The target is A/G-specific adenine glycosylase from Campylobacterales.

Target sequence: MKKIHQSILKWYDKNGRKSLPWRILHEKFKIHAYKEDLEKLSKIDPAYAVYISEIMLQQTQVKSVLQNYYFQFLAKFPSILDLANSSEDEVLKAWQGLGYYTRARNLYQCALICKQKFNAKLPNDIKELKKLPGIGEYTAGAIACFGFLQNQSFVDANIKRVLSRFYALENPSLRELSQNAKDFLNTNNSFEHNQALLDIGALVCLPKNAKCDICPLNLSCKA

Starting minibinder sequence: MKFRFTRAYMEWFAFAFRSQQRRSGRAAEFANFSLREFARDPEFRRVLKRDLGLDDSEMEFDLR

Predicted starting complex, target first:
Amino acid sequence: MKKIHQSILKWYDKNGRKSLPWRILHEKFKIHAYKEDLEKLSKIDPAYAVYISEIMLQQTQVKSVLQNYYFQFLAKFPSILDLANSSEDEVLKAWQGLGYYTRARNLYQCALICKQKFNAKLPNDIKELKKLPGIGEYTAGAIACFGFLQNQSFVDANIKRVLSRFYALENPSLRELSQNAKDFLNTNNSFEHNQALLDIGALVCLPKNAKCDICPLNLSCKA
Amino acid sequence: MKFRFTRAYMEWFAFAFRSQQRRSGRAAEFANFSLREFARDPEFRRVLKRDLGLDDSEMEFDLR
């Protein structure tokens, strides 16, 4: 396992999609040269910024989210409190063009609950996160790991495909996949580990014509 | 269909790229790049295409 973890981290360091804004929220850097919009992002709670990105990326491509929505939305609603103090109509207006507007309505309702019950912040407890409207198993795990920097495993379609092939699983249950993801987790580097799994699935371990010759899991993969 | 790289977006992506290239043999070179130099650099363009899911025909640079 230790050698597999090292191979994944080395692969991620060279090949990871690390320029995405929701992936560098915890880096200490000064963004003074490029004005208020970038400076405002560095002040945003990472858990909130991850939550917004994960919701926008449901059913929407990265390029679309970044082109007109992610930075603009965070500029208008820089916190859960700002969301809760707005209105559903203002959130829907900011969401215009993204589609799947139940996401935006759930965003607003989640903000209201967080204002009332969680001191206007997302809870860091995954069980509480999963109770919030629009936050399921994957989204709660992503917020916990990427936003709160917890040692948390989770499974999306990409990670399911990677682990199913790696362990040679046929029609695995969610419980089986979740246990395998937990056992596979690099608890010393879980942020990079989980980002790498997502990227391996998106860039290497494709649904069709997987690029096994460049896969960091190749030597240990049972597929 | 085109992703428009405004000056603001290029400043962001250049910042992120410099950060990730800190241990690269080209780090000193990138530290001195203008945004126009980044827009032409094959490695920077490869990273943009990979991270955003773009091909060359989908990238438009508006540095004015």

All structures and binding effects described here are computed predictions, not laboratory measurements.

Trial 1. On the binder, Phe3 in the first strand rests against target Lys63, Leu66 and Gln67, and Phe15 in the first helix against target Phe29. Binding after Phe3→His and Phe15→Val?

Result: Predicted to be far down. Val15 still reaches Phe29, but His3 only grazes Gln67, and binder Tyr9 loses its hydrogen bonds to the target backbone. The more polar histidine may suit this patch poorly, though neither mutation is tested alone.

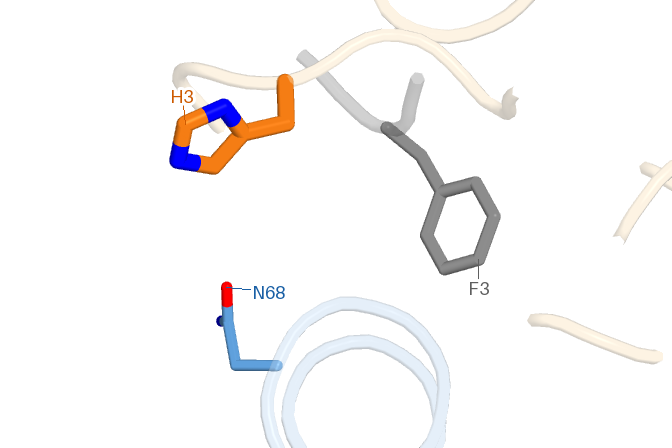
Phe3→His near target Asn68, with the old binder overlaid on the new pose (old side chain gray, new orange, target residues blue). Throughout, dashed lines are the polar contacts of just the one model drawn; the text goes by what most predictions agree on, which may be fewer bonds.

Trial 2. Binder Phe3 shares target Lys63 with the binder's loop residue Leu54. What is the expected binding outcome of Phe3→Met with Leu54→Glu?

Result: Probably much diminished binding. The variant cannot be placed reliably on the target. Losing both a ring and a leucine may weaken the nonpolar packing around Lys63.

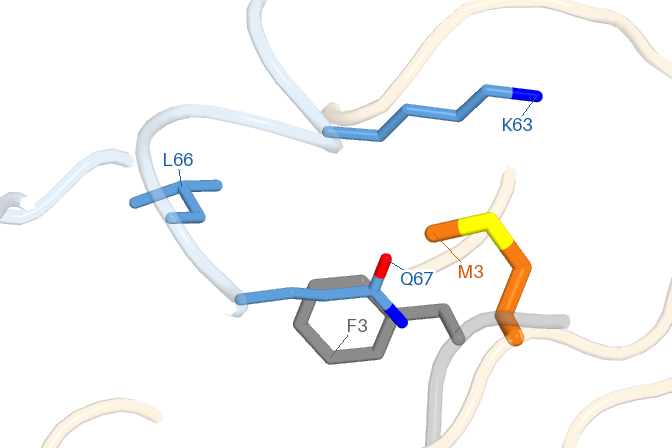
Phe3→Met with target Lys63, Leu66 and Gln67.

Trial 3. Glu11, in the binder's first helix, makes no consistent contact with the target. If we make Glu11→Arg, do we lose affinity?

Result: Yes, predicted affinity falls sharply. No dependable binding mode emerges, and the glutamate's contacts do not explain why reversing its charge costs so much.

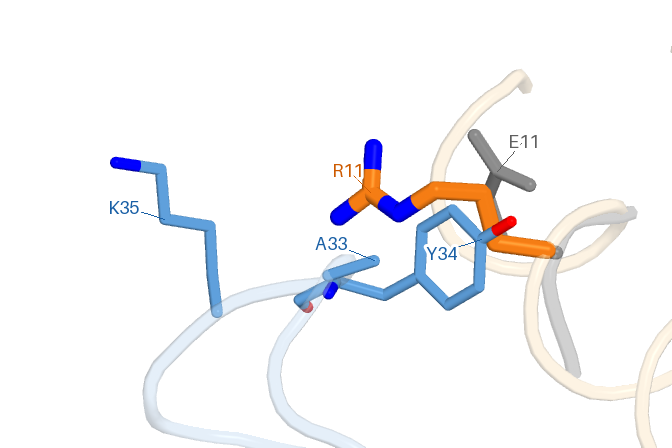
Glu11→Arg overlaid on the earlier pose, near target Ala33, Tyr34 and Lys35.

Trial 4. Glu11→Asp shortens the same unengaged binder side chain and keeps its charge. Binding after this mutation?

Result: About flat in the prediction, so the starting design remains the current lead. Asp11 also finds no lasting partner. Charge may matter more here than length.

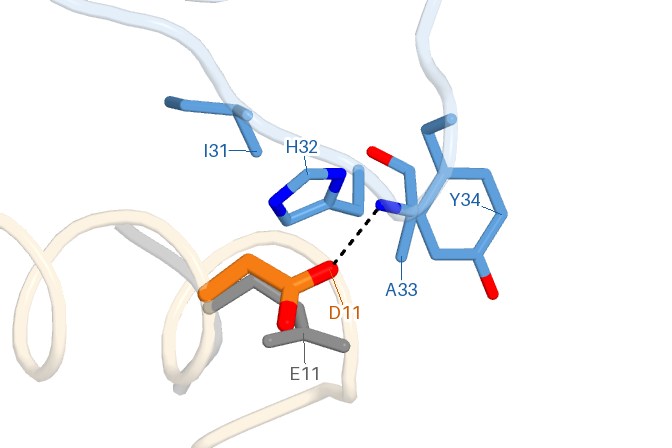
Glu11→Asp near target Ile31, His32, Ala33 and Tyr34.

Trial 5. In the binder's first helix, Tyr9 lies against target Gln67 and Phe71, and hydrogen-bonds to Gln72 and the backbone of Leu66 and Gln67. Binder Phe13 touches target Ser19. What is the expected outcome of Tyr9→Ala with Phe13→Leu?

Result: Probably far weaker binding. Leu13 still touches Ser19, but Ala9 keeps only Phe71, and binder Phe3 slips off Leu66. Removing tyrosine's ring and hydroxyl is the likelier cause, although the mutations are not separated.

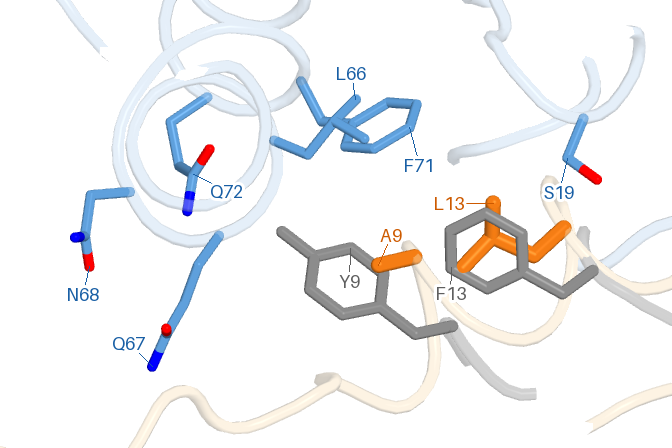
Tyr9→Ala and Phe13→Leu with target Ser19, Leu66, Gln67, Phe71 and Gln72.

Trial 6. Binder Trp12 sits against target Pro21, Ile24, Leu41 and Phe71 and hydrogen-bonds to the backbone of target Ser19. Further along the helix, the binder's own Ser19 just brushes target Glu27. If we make Trp12→Leu and Ser19→Arg, do we lose affinity?

Result: No, we gain predicted affinity, and this variant becomes the current lead. Leu12 keeps only Pro21 and Phe71, while Arg19 forms a salt bridge with Glu27. Binder Arg22 pairs with target Asp13, though binder Tyr9 loses its hydrogen bonds to Gln67 and Gln72. The new charge pairing plausibly outweighs the losses, but neither mutation can be credited alone.

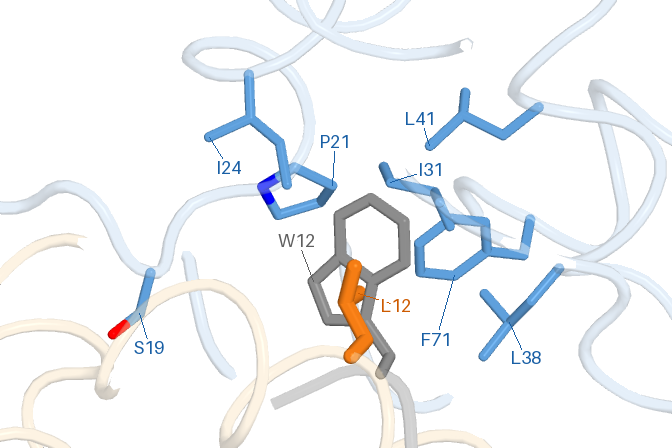
Trp12→Leu with target Ser19, Pro21, Ile24, Leu41 and Phe71.

Trial 7. In the current lead, binder Glu11 leans on target Tyr34. Binding after Glu11→Arg in this setting?

Result: Far down, as modelled, with no trustworthy placement. A positive charge here may be unfavorable, though the Tyr34 contact does not show why.

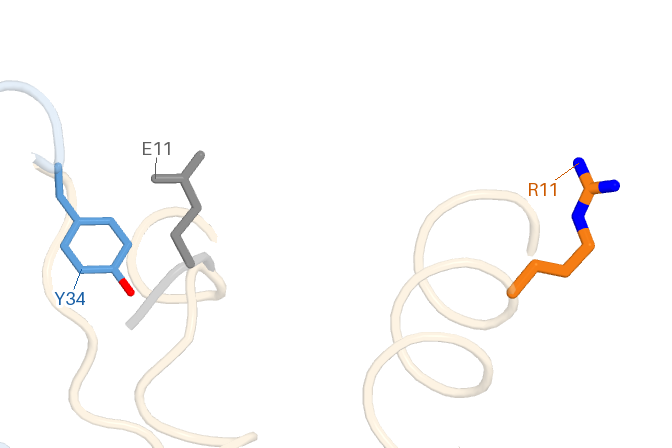
Glu11→Arg overlaid on the earlier pose, beside target Tyr34.

Trial 8. Binder Phe15 now touches target Ile24, while Arg64, at the binder's tail, has no regular partner. What should we expect from Phe15→Trp with Arg64→Asp?

Result: Probably little change in binding, and neither mutation is kept. Trp15 spreads across target Ile24, Glu27 and Phe29, but binder Gln20 loses its hydrogen bond to target Gly16, and binder Arg22 its salt bridge. Gains and losses may cancel.

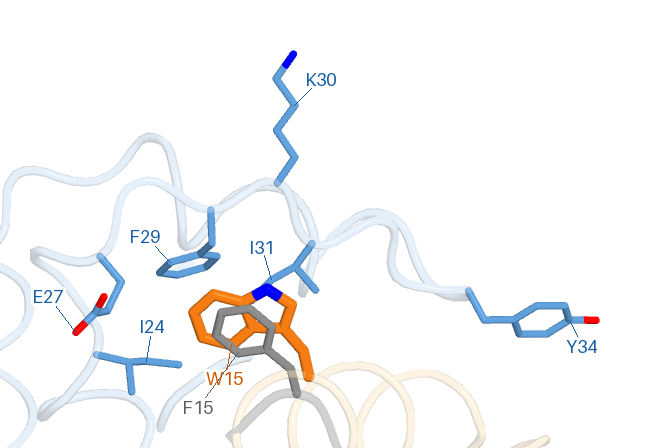
Phe15→Trp with target Ile24, Glu27 and Phe29.

Trial 9. Binder Phe15 rests on target Ile24, whereas Ser24, in a binder loop, holds no stable contact. If we make Phe15→Trp and Ser24→His, do we lose affinity?

Result: Yes, computed affinity drops steeply, and the binding mode is uncertain. Trp15 is tolerated in trial 8, so suspicion falls on His24 or the combination, without contacts to confirm it.

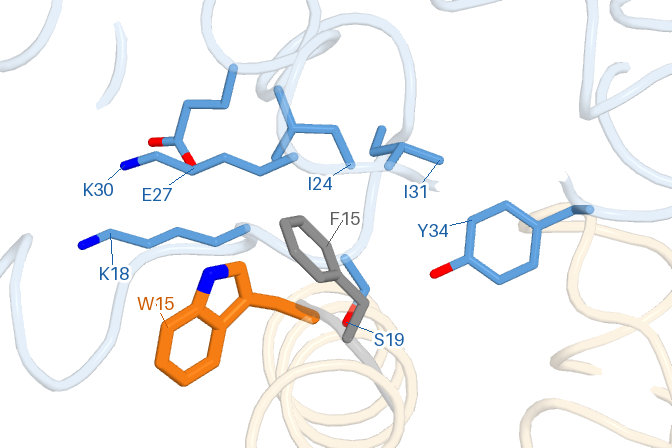
Phe15→Trp overlaid on the earlier pose, near target Ile24, Glu27 and Tyr34.

Trial 10. Binder Leu12 covers target Pro21 and Phe71. In a binder loop, Arg22 pairs with target Asp13 but lies near the like-charged Lys18. Binding after Leu12→Ser and Arg22→Tyr?

Result: Predicted to be sharply down. Ser12 meets target Ala33 and Tyr34 instead, Tyr22 finds no lasting contact, and binder Arg19 loses its salt bridge. Small, polar serine probably anchors poorly on the hydrophobic patch, though losing Arg22 may contribute.

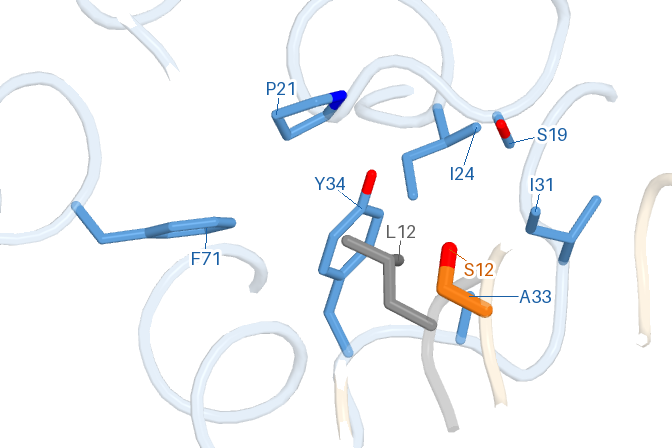
Leu12→Ser with target Pro21, Ala33, Tyr34 and Phe71.

Trial 11. Binder Phe13 touches target Ser19, and binder Arg19 pairs with target Glu27. What is the expected outcome of Phe13→Met with Arg19→Glu?

Result: Probably greatly diminished binding. Met13 preserves the Ser19 contact. Glu19 finds a salt bridge with target Lys30 but sits close to the negative Glu27. Repulsion there is a reasonable explanation, although Met13 cannot be cleared.

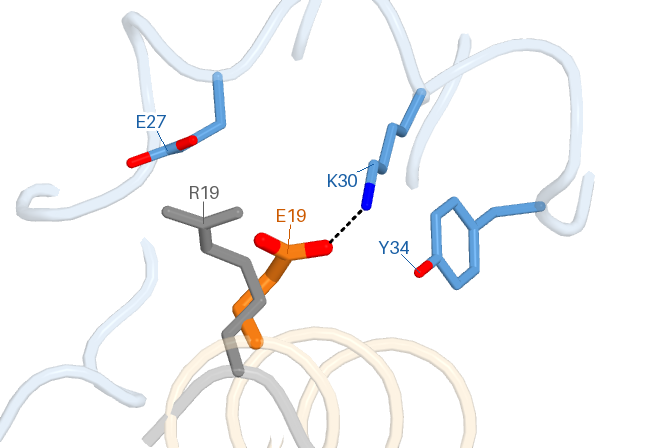
Arg19→Glu with target Glu27, Lys30 and Tyr34.

Trial 12. Leu52, in the binder's fourth helix, only skims target Leu20, Val62, Lys63 and Leu66. If we make Leu52→Trp, do we lose affinity?

Result: Yes, predicted affinity falls a long way. Trp52 hydrogen-bonds to target Ser19 and presses on Leu66 and Phe71, but binder Arg4 and Tyr9 lose hydrogen bonds to Gln67 and Leu66, respectively. The bulky ring seems to win its contacts by displacing the binder.

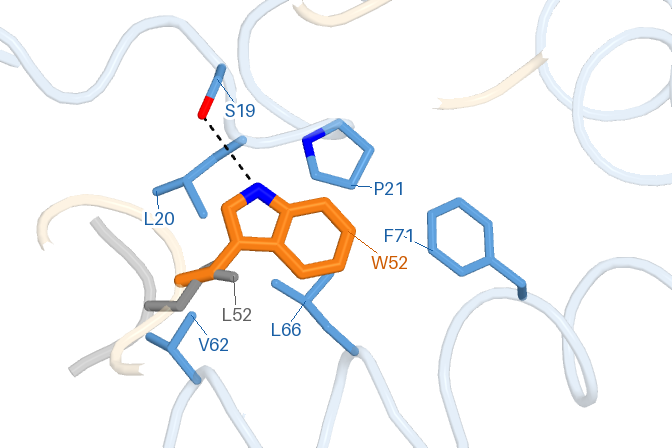
Leu52→Trp with target Ser19, Leu20, Val62, Leu66 and Phe71.

Trial 13. Binder Leu12 lies against target Pro21 and Phe71. Binding after Leu12→Phe?

Result: Up in the prediction, and this becomes the current lead. Phe12 keeps those contacts and adds target Ile24. Binder Tyr9 regains its hydrogen bonds to Gln67 and Gln72, while binder Gln20 and Arg22 lose their links to target Gly16 and Asp13. The aromatic ring probably fills the hydrophobic patch better than leucine does.

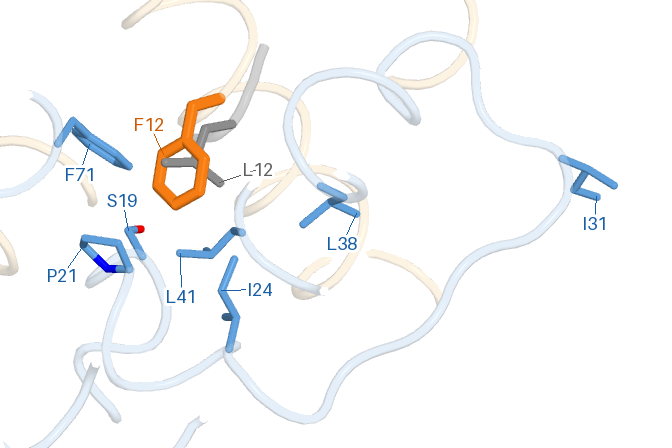
Leu12→Phe with target Pro21, Ile24 and Phe71.

Trial 14. Binder Glu11 now touches target Tyr34 near the like-charged Asp37, and binder Phe15 nestles among target Ile24, Phe29, Tyr34 and Leu38. What is the expected outcome of Glu11→Arg with Phe15→Trp?

Result: Probably much weaker binding. The prediction settles on no reliable complex. Earlier trials point to Arg11, but tryptophan could also crowd its site.

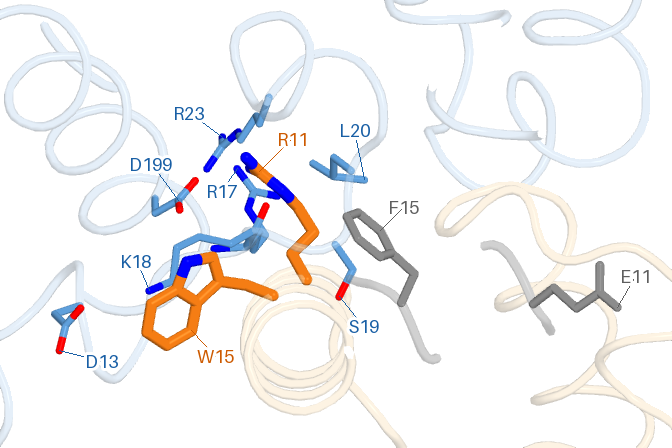
Glu11→Arg and Phe15→Trp overlaid on the earlier pose, with target Asp13, Arg17, Lys18 and Ser19.

Trial 15. Binder Glu11 sits by target Tyr34 and Asp37 in the current lead. If we make Glu11→Arg alone, do we lose affinity?

Result: Yes, modelled affinity falls heavily, and the placement is again uncertain. Arginine is enough to do the damage without Trp15. One might expect it to pair with Asp37, so the local contacts leave this loss unexplained.

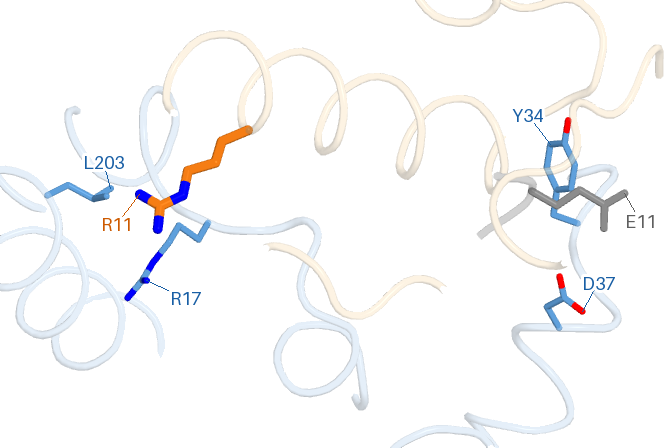
Glu11→Arg overlaid on the earlier pose, with target Tyr34 and Asp37.

The best design comes from trial 13. It differs from the start by Trp12→Phe and Ser19→Arg, has a confidently modelled interface, and is predicted to bind far better.

Final sequence: MKFRFTRAYMEFFAFAFRRQQRRSGRAAEFANFSLREFARDPEFRRVLKRDLGLDDSEMEFDLR

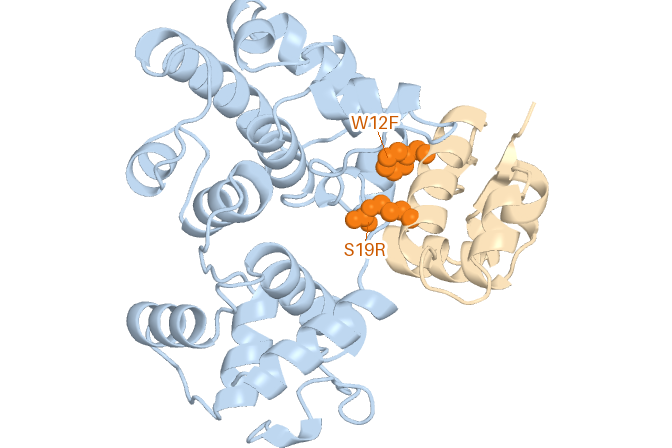
The final complex, with the target pale blue, the binder pale orange and the side chains that differ from the start as orange spheres.

Against this target, the predictions favor an aromatic face on the binder's first helix. Phe12 covers target Pro21, Ile24 and Phe71 and outperforms leucine. Tyr9 combines packing with hydrogen bonds to target Leu66, Gln67 and Gln72, and Phe15 meets target Ile24, Phe29, Tyr34 and Leu38. From the binder's strand, Phe3 adds a ring against target Lys63, Leu66 and Gln67.

Around this core, they favor complementary charge, notably binder Arg19 opposite target Glu27. Binder Arg23 and Glu58 pair with target Asp13 and Lys63, and binder Arg50 and Asp51 hydrogen-bond to the target stretch from Asn15 to Ser19, though these four positions go untested.

The predictions also favor an acidic residue at binder position 11, and argue against arginine there or tryptophan at 52. Less certainly, because these mutations come in pairs, they discourage replacing Phe3, putting very small side chains at 9 or 12, and placing a negative charge at 19.